Our target was a FeoA-like domain protein from Archaea: MKTEISLDNMKNAHGRVCRIEGGYGLKRHLACLGIRPNKEISRVASQPFRGPVVVEVDGKQVAVGRGMCRRIWVEVEE

Our starting binder was a nanobody: QVKLEESGGGSVQAGGSLRLSCAASGHSDNNYFMGWFRQVPGKEREGVARIYIRSGSTWYADSVRDRFTISQDNAKNTVYLQMNSLKLEDTAIYYCTLRNAKYAVSDLKKYVWGQGTQVTVSS

Predicted structure:
């Protein structure tokens, strides 16, 4: 069964970006980092209590601030 | 209990090719990665390549990009690492690995590790 969860709350370390909540500017910024719908995304380390989430997209590590993480929705398997 | 059965490896001259195989058993779904790490004695293990079994998506270390190819045969629960254009610096012990996708990439204690296969590249 697949569910959608924000990157901020993502419990599984791997999923597929399904949608980004925000305006055109935010979507463009994330796309420049490689974070776009249909991209697979992996958390590099255990989810931190505070601070940015480091993810791997297209083989590159990207640090994403928590505000942006709340807007990135990921489809994960349960 | 998940088990990994490794095969392949050996010695080859620089510029040559080798193919590693790794068969997995003892798990019930396809929500996992398989791949290889390698280790030169006295150095830390480094990731080489991995594949997400569910989607077929792959990842490669920069040092092997365009020379190594990881692939899967789901009917046999087996992954292969085709290593082409081998260089002296590719000499190492290669470990097949399996990781459930719920664990983070760097959480090495959650990986299942094979016994290791020596690959030696000579000039």

The site spanned the target's strand residues Lys2, His14, Glu40, Ser42, Arg43, Glu56, Gln61 and Glu77, and its loop residues Lys11 to Ala13, Val44 to Ser46, and Gly59. Numbering ran sequentially along each chain, not by an antibody scheme. Every structure and every change in binding was computed, and none was measured. Each round tested replacements in the best binder so far, the incumbent.

We began in CDR3 with Ser106Ala. The serine rested against the target's Val44 and hydrogen-bonded to its backbone through both main chain and hydroxyl. The takeaway was that predicted binding held about steady, so the incumbent stayed. Alanine kept the packing and the main-chain bond, suggesting that the hydroxyl was dispensable.

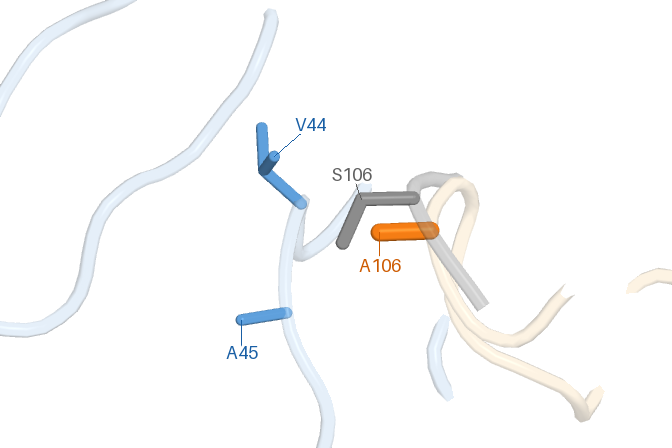
Ser106Ala near the target's Val44 and Ala45, with the old side chain gray, the new one orange and target residues blue. Only one of the repeated predictions is pictured each time, with dashes for its possible hydrogen bonds; some don't hold up in repeat predictions, and the text doesn't count them.

Round two was Val105Pro+Ser106Trp. Like its neighbor, Val105 lay against the target's Val44, and its backbone bonded to both Arg43 and Val44. Against the incumbent, the pair lost heavily on predicted binding. No reliable pose emerged. Proline lacks a backbone NH and tryptophan is bulky, so either could have disrupted the pairing.

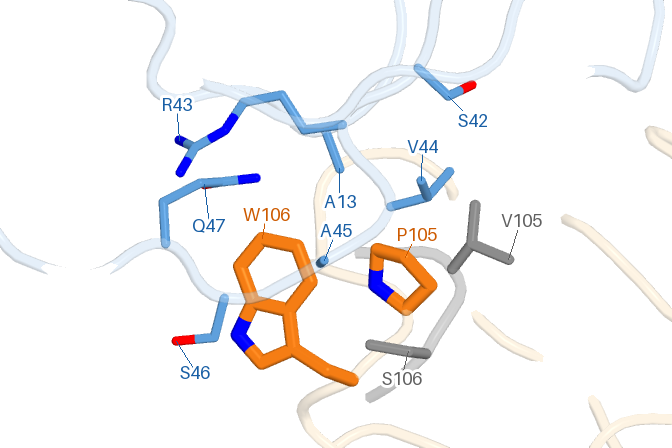
Val105Pro+Ser106Trp beside the target's Ala13 and Ser42 to Gln47.

Round three tried Ser106Thr, at the same serine bonded to the target's Val44. Afterward, computed affinity was roughly level with the incumbent, which remained. Threonine preserved the serine's contacts, while the binder's Val105 lost its backbone bond to Arg43, apparently at little cost.

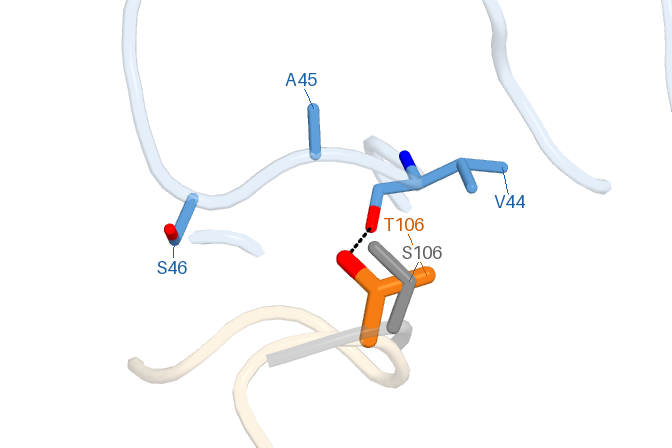
Ser106Thr with the target's Val44, Ala45 and Ser46.

Round four moved to CDR2 with Tyr52Trp, where the tyrosine leaned on the target's His14. For this binder, the replacement severely hindered predicted binding. The complex could not be placed with confidence; perhaps the larger indole did not fit beside the histidine.

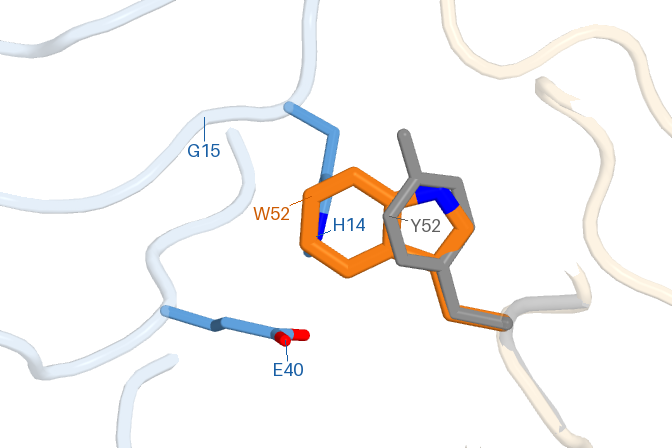
Tyr52Trp, overlaid on the earlier pose, with the target's His14, Gly15 and Glu40.

Round five was Tyr103Met, at a CDR3 tyrosine that only grazed the target's Ala13. Toward this target, the change was predicted to be unfavorable. The pose became uncertain, which so faint a contact did not explain. The ring may have supported the loop's own shape.

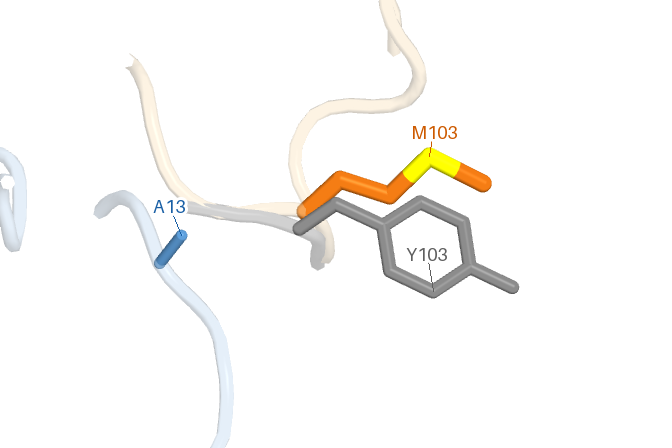
Tyr103Met next to the target's Ala13.

In round six, Arg50Tyr replaced a CDR2 arginine that formed a salt bridge with the target's Glu56. The takeaway was a sharp deterioration in predicted binding. There was no dependable pose, plausibly because a neutral ring could not supply the glutamate's countercharge.

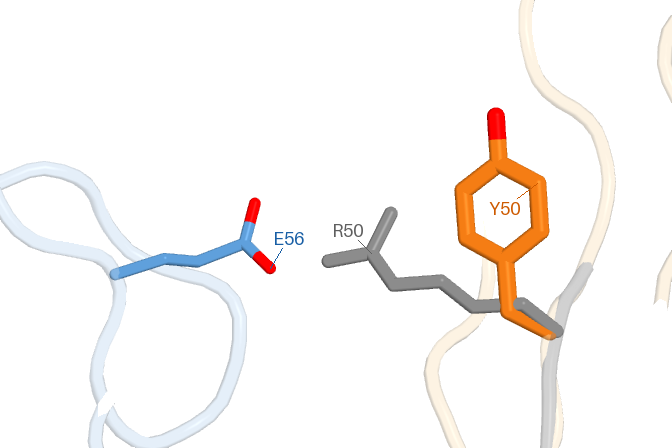
Arg50Tyr, superimposed on the earlier pose, facing the target's Glu56.

Round seven combined Asn31Gln+Tyr52Trp. Asn31, in CDR1, just brushed the target's Glu77, while Tyr52 met His14. The combination likely lost to the incumbent on binding, by a wide margin, and its placement was unresolved. Tryptophan alone had already done comparable damage, so we learned little about glutamine except that it offered no rescue.

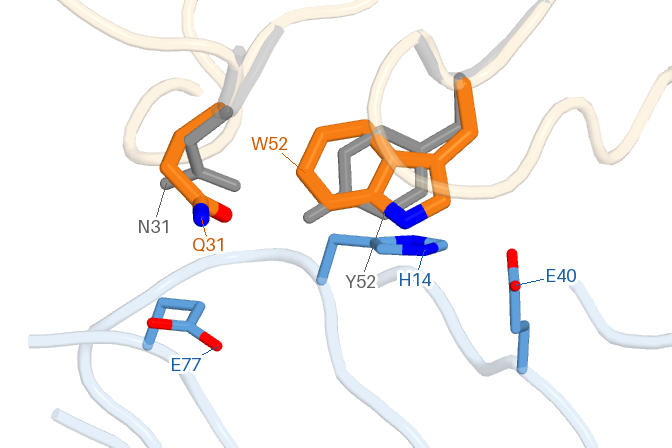
Asn31Gln+Tyr52Trp, set on the earlier pose, with the target's His14, Glu40 and Glu77.

Round eight paired Tyr52Thr+Tyr103Asn, replacing the ring on the target's His14 and the ring skimming Ala13. After these replacements, modelled affinity fell far below the incumbent's. With no trustworthy pose and two changes, blame could not be divided, although the result fitted a preference for tyrosine at both positions.

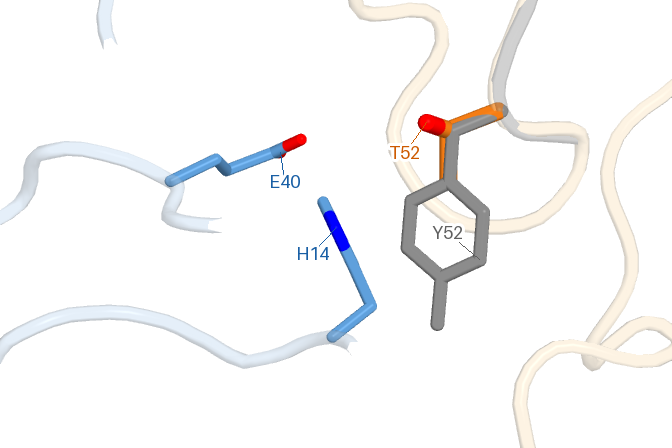
Tyr52Thr, overlaid on the earlier pose, near the target's His14 and Glu40.

Round nine was Ala101Gly, at a CDR3 residue whose backbone bonded to the backbones of the target's Ala13 and His14. Removing that methyl greatly hindered predicted binding and left the pose in doubt. Glycine can make the same bonds, so its extra flexibility may have made the loop costlier to hold in place.

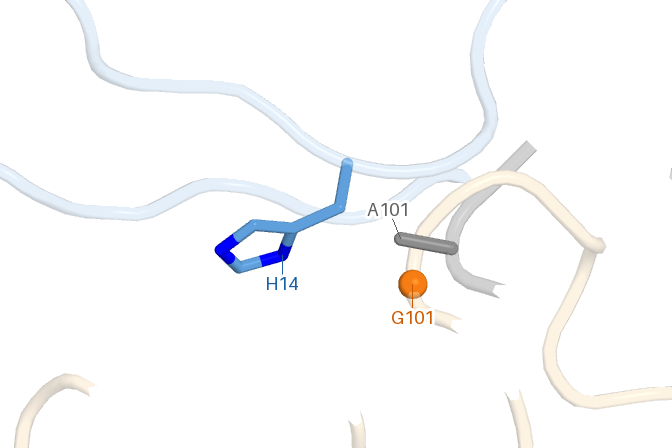
Ala101Gly beside the target's His14.

Round ten, Arg50Ser, returned to the salt bridge with the target's Glu56. The computed effect was strongly unfavorable, with no convincing pose. A small polar residue had now fared as poorly as a large aromatic one, pointing to the arginine's charge and reach as what mattered.

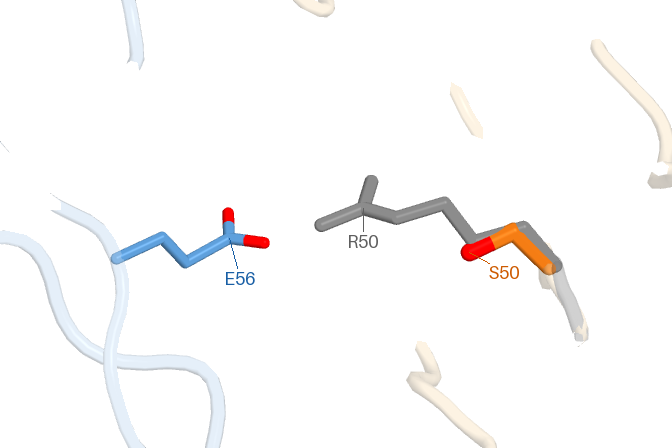
Arg50Ser, placed on the earlier pose, opposite the target's Glu56.

Round eleven tried Ala104Ile, where the CDR3 alanine touched the target's Ala45. The takeaway was that predicted binding deteriorated. No well-defined pose came out. Isoleucine branches right beside the backbone, which may have been awkward in this loop.

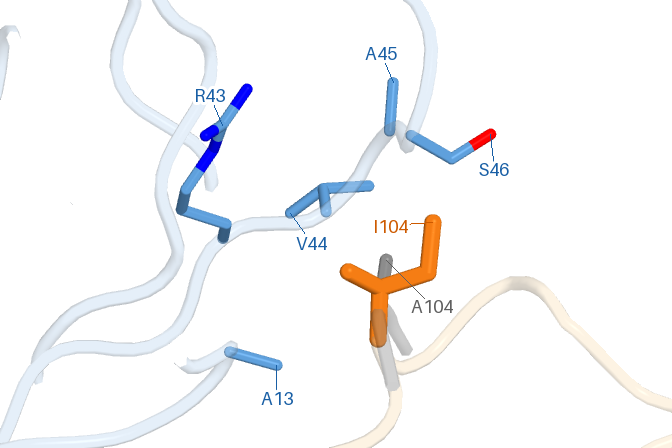
Ala104Ile among the target's Ala13 and Arg43 to Ser46.

Round twelve was Ala104Tyr+Ser106Ala, changing the alanine on the target's Ala45 and the serine on Val44. Against the incumbent, this pair likely won on binding, and it took over. Tyr104 spread across the target's Ala13, Arg43, Val44, Ala45 and Ser46, while Ala106 kept its packing and backbone bond with Val44. Since Ser106Ala alone had been neutral, the tyrosine probably supplied the gain. Unlike isoleucine, it offered a flat ring set farther from the backbone, which could cover a surface that alanine had left mostly unused.

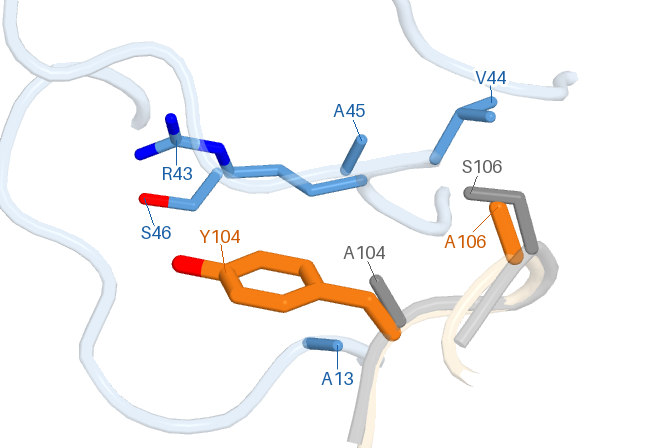
Ala104Tyr+Ser106Ala against the target's Ala13 and Arg43 to Ser46.

Round thirteen brought Phe33Thr+Val105Arg. Phe33, in CDR1, pressed on the target's His14, and Val105 paired with Arg43 and Val44. Afterward, the binder showed a large loss in predicted affinity and no credible pose. Losing the ring on the histidine or bringing positive charge near the target's Arg43 could each have been responsible.

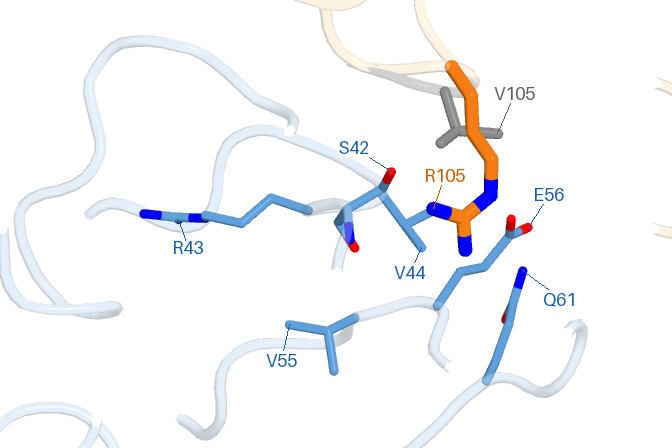
Val105Arg, superimposed on the earlier pose, with the target's Ser42 to Val44, Val55, Glu56 and Gln61.

Round fourteen was Ser57Tyr, at a CDR2 serine hydrogen-bonded to the target's Glu40. For this binder it was about neutral in predicted binding, and was not kept. The tyrosine traded that bond for packing on His14 and Glu40. Meanwhile, the binder's Trp59 gained contact with the target's Glu56, and its Arg65 bonded to the backbone of the target's Gly59. The gains and the loss may simply have cancelled.

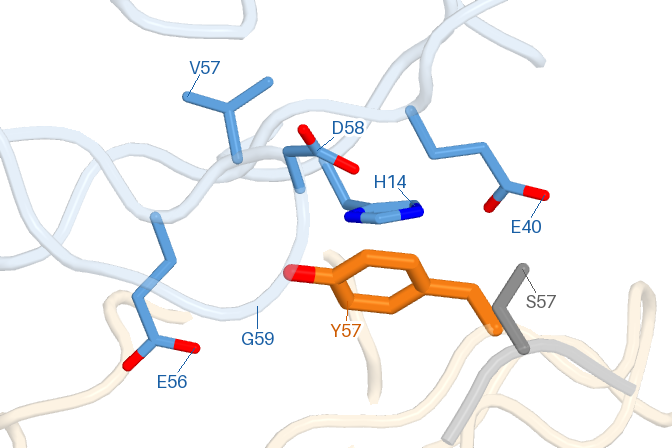
Ser57Tyr with the target's His14, Glu40 and Glu56 to Gly59.

Round fifteen tried Val105Met, again at the valine that lay on the target's Val44 and bonded to Arg43 and Val44. The change was computed to be favorable and became the incumbent. Methionine gave up the Arg43 bond but kept both kinds of contact with Val44 and reached the target's Glu56. Its longer, flexible, uncharged side chain probably filled space that valine could not.

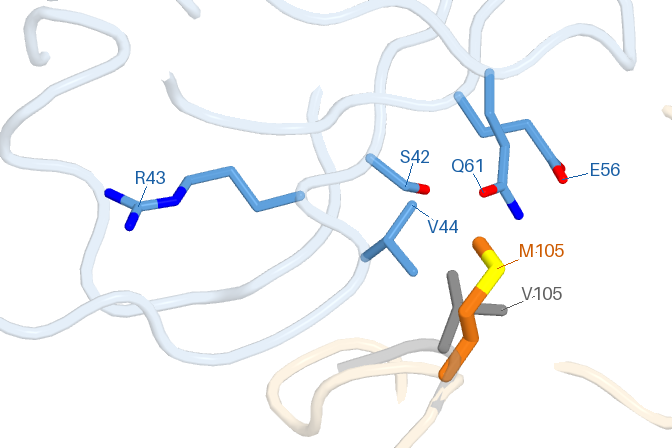
Val105Met near the target's Ser42 to Val44, Glu56 and Gln61.

Round sixteen was Arg54Lys, where the CDR2 arginine lay against the target's Glu77 and formed a salt bridge with it. The takeaway was that predicted binding improved, and the replacement was kept. Lysine preserved both interactions but also came near the target's like-charged Lys2, so the contacts did not explain the gain.

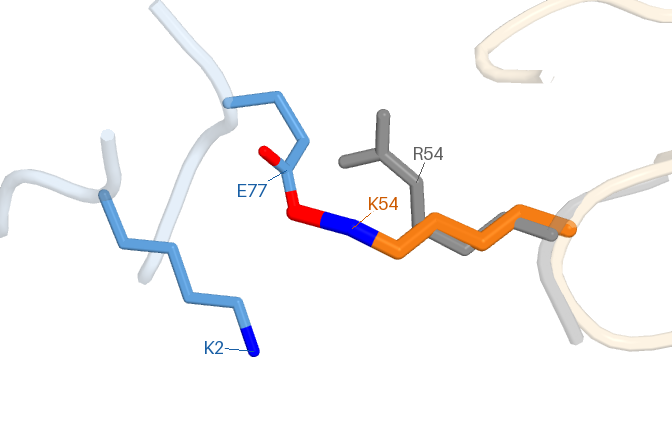
Arg54Lys with the target's Lys2 and Glu77.

The best design overall therefore carried Arg54Lys+Ala104Tyr+Val105Met+Ser106Ala: QVKLEESGGGSVQAGGSLRLSCAASGHSDNNYFMGWFRQVPGKEREGVARIYIKSGSTWYADSVRDRFTISQDNAKNTVYLQMNSLKLEDTAIYYCTLRNAKYYMADLKKYVWGQGTQVTVSS

It was predicted to bind far better than the starting nanobody, with a moderately confident interface.

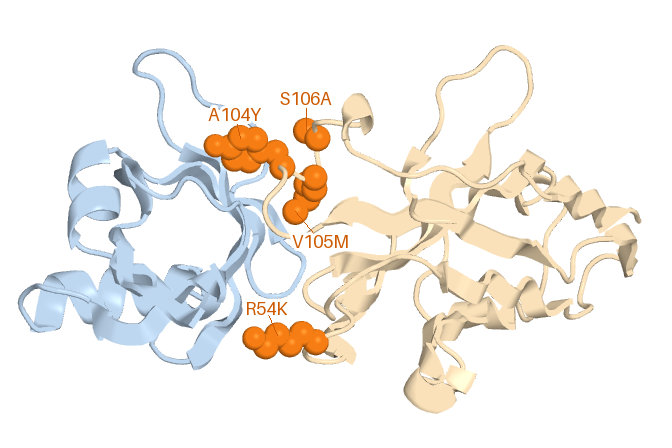
The whole final complex, with the target pale blue, the binder pale orange and side chains differing from the start as orange spheres.

So what did this target want? The predictions favored a CDR3 that paired backbone to backbone with the target's Ala13, His14 and Val44, through binder positions 101, 102, 105 and 106. Along that loop, they favored alanine at 101, tyrosine at 103, a broad aromatic ring at 104 and a flexible hydrophobic chain at 105. Alanine, serine and threonine all served at 106.

Outside CDR3, they favored positive partners for the target's glutamates: arginine at 50 for Glu56, and lysine at 54 for Glu77. The best design also kept Tyr52 and Phe33 against the target's His14, though Phe33 was never changed alone, and either serine or tyrosine suited position 57, facing Glu40.

They disfavored neutralizing position 50, enlarging the ring at 52, glycine at 101, methionine at 103 and isoleucine at 104. Proline or arginine at 105 and tryptophan at 106 remained suspects only, since each appeared alongside another replacement.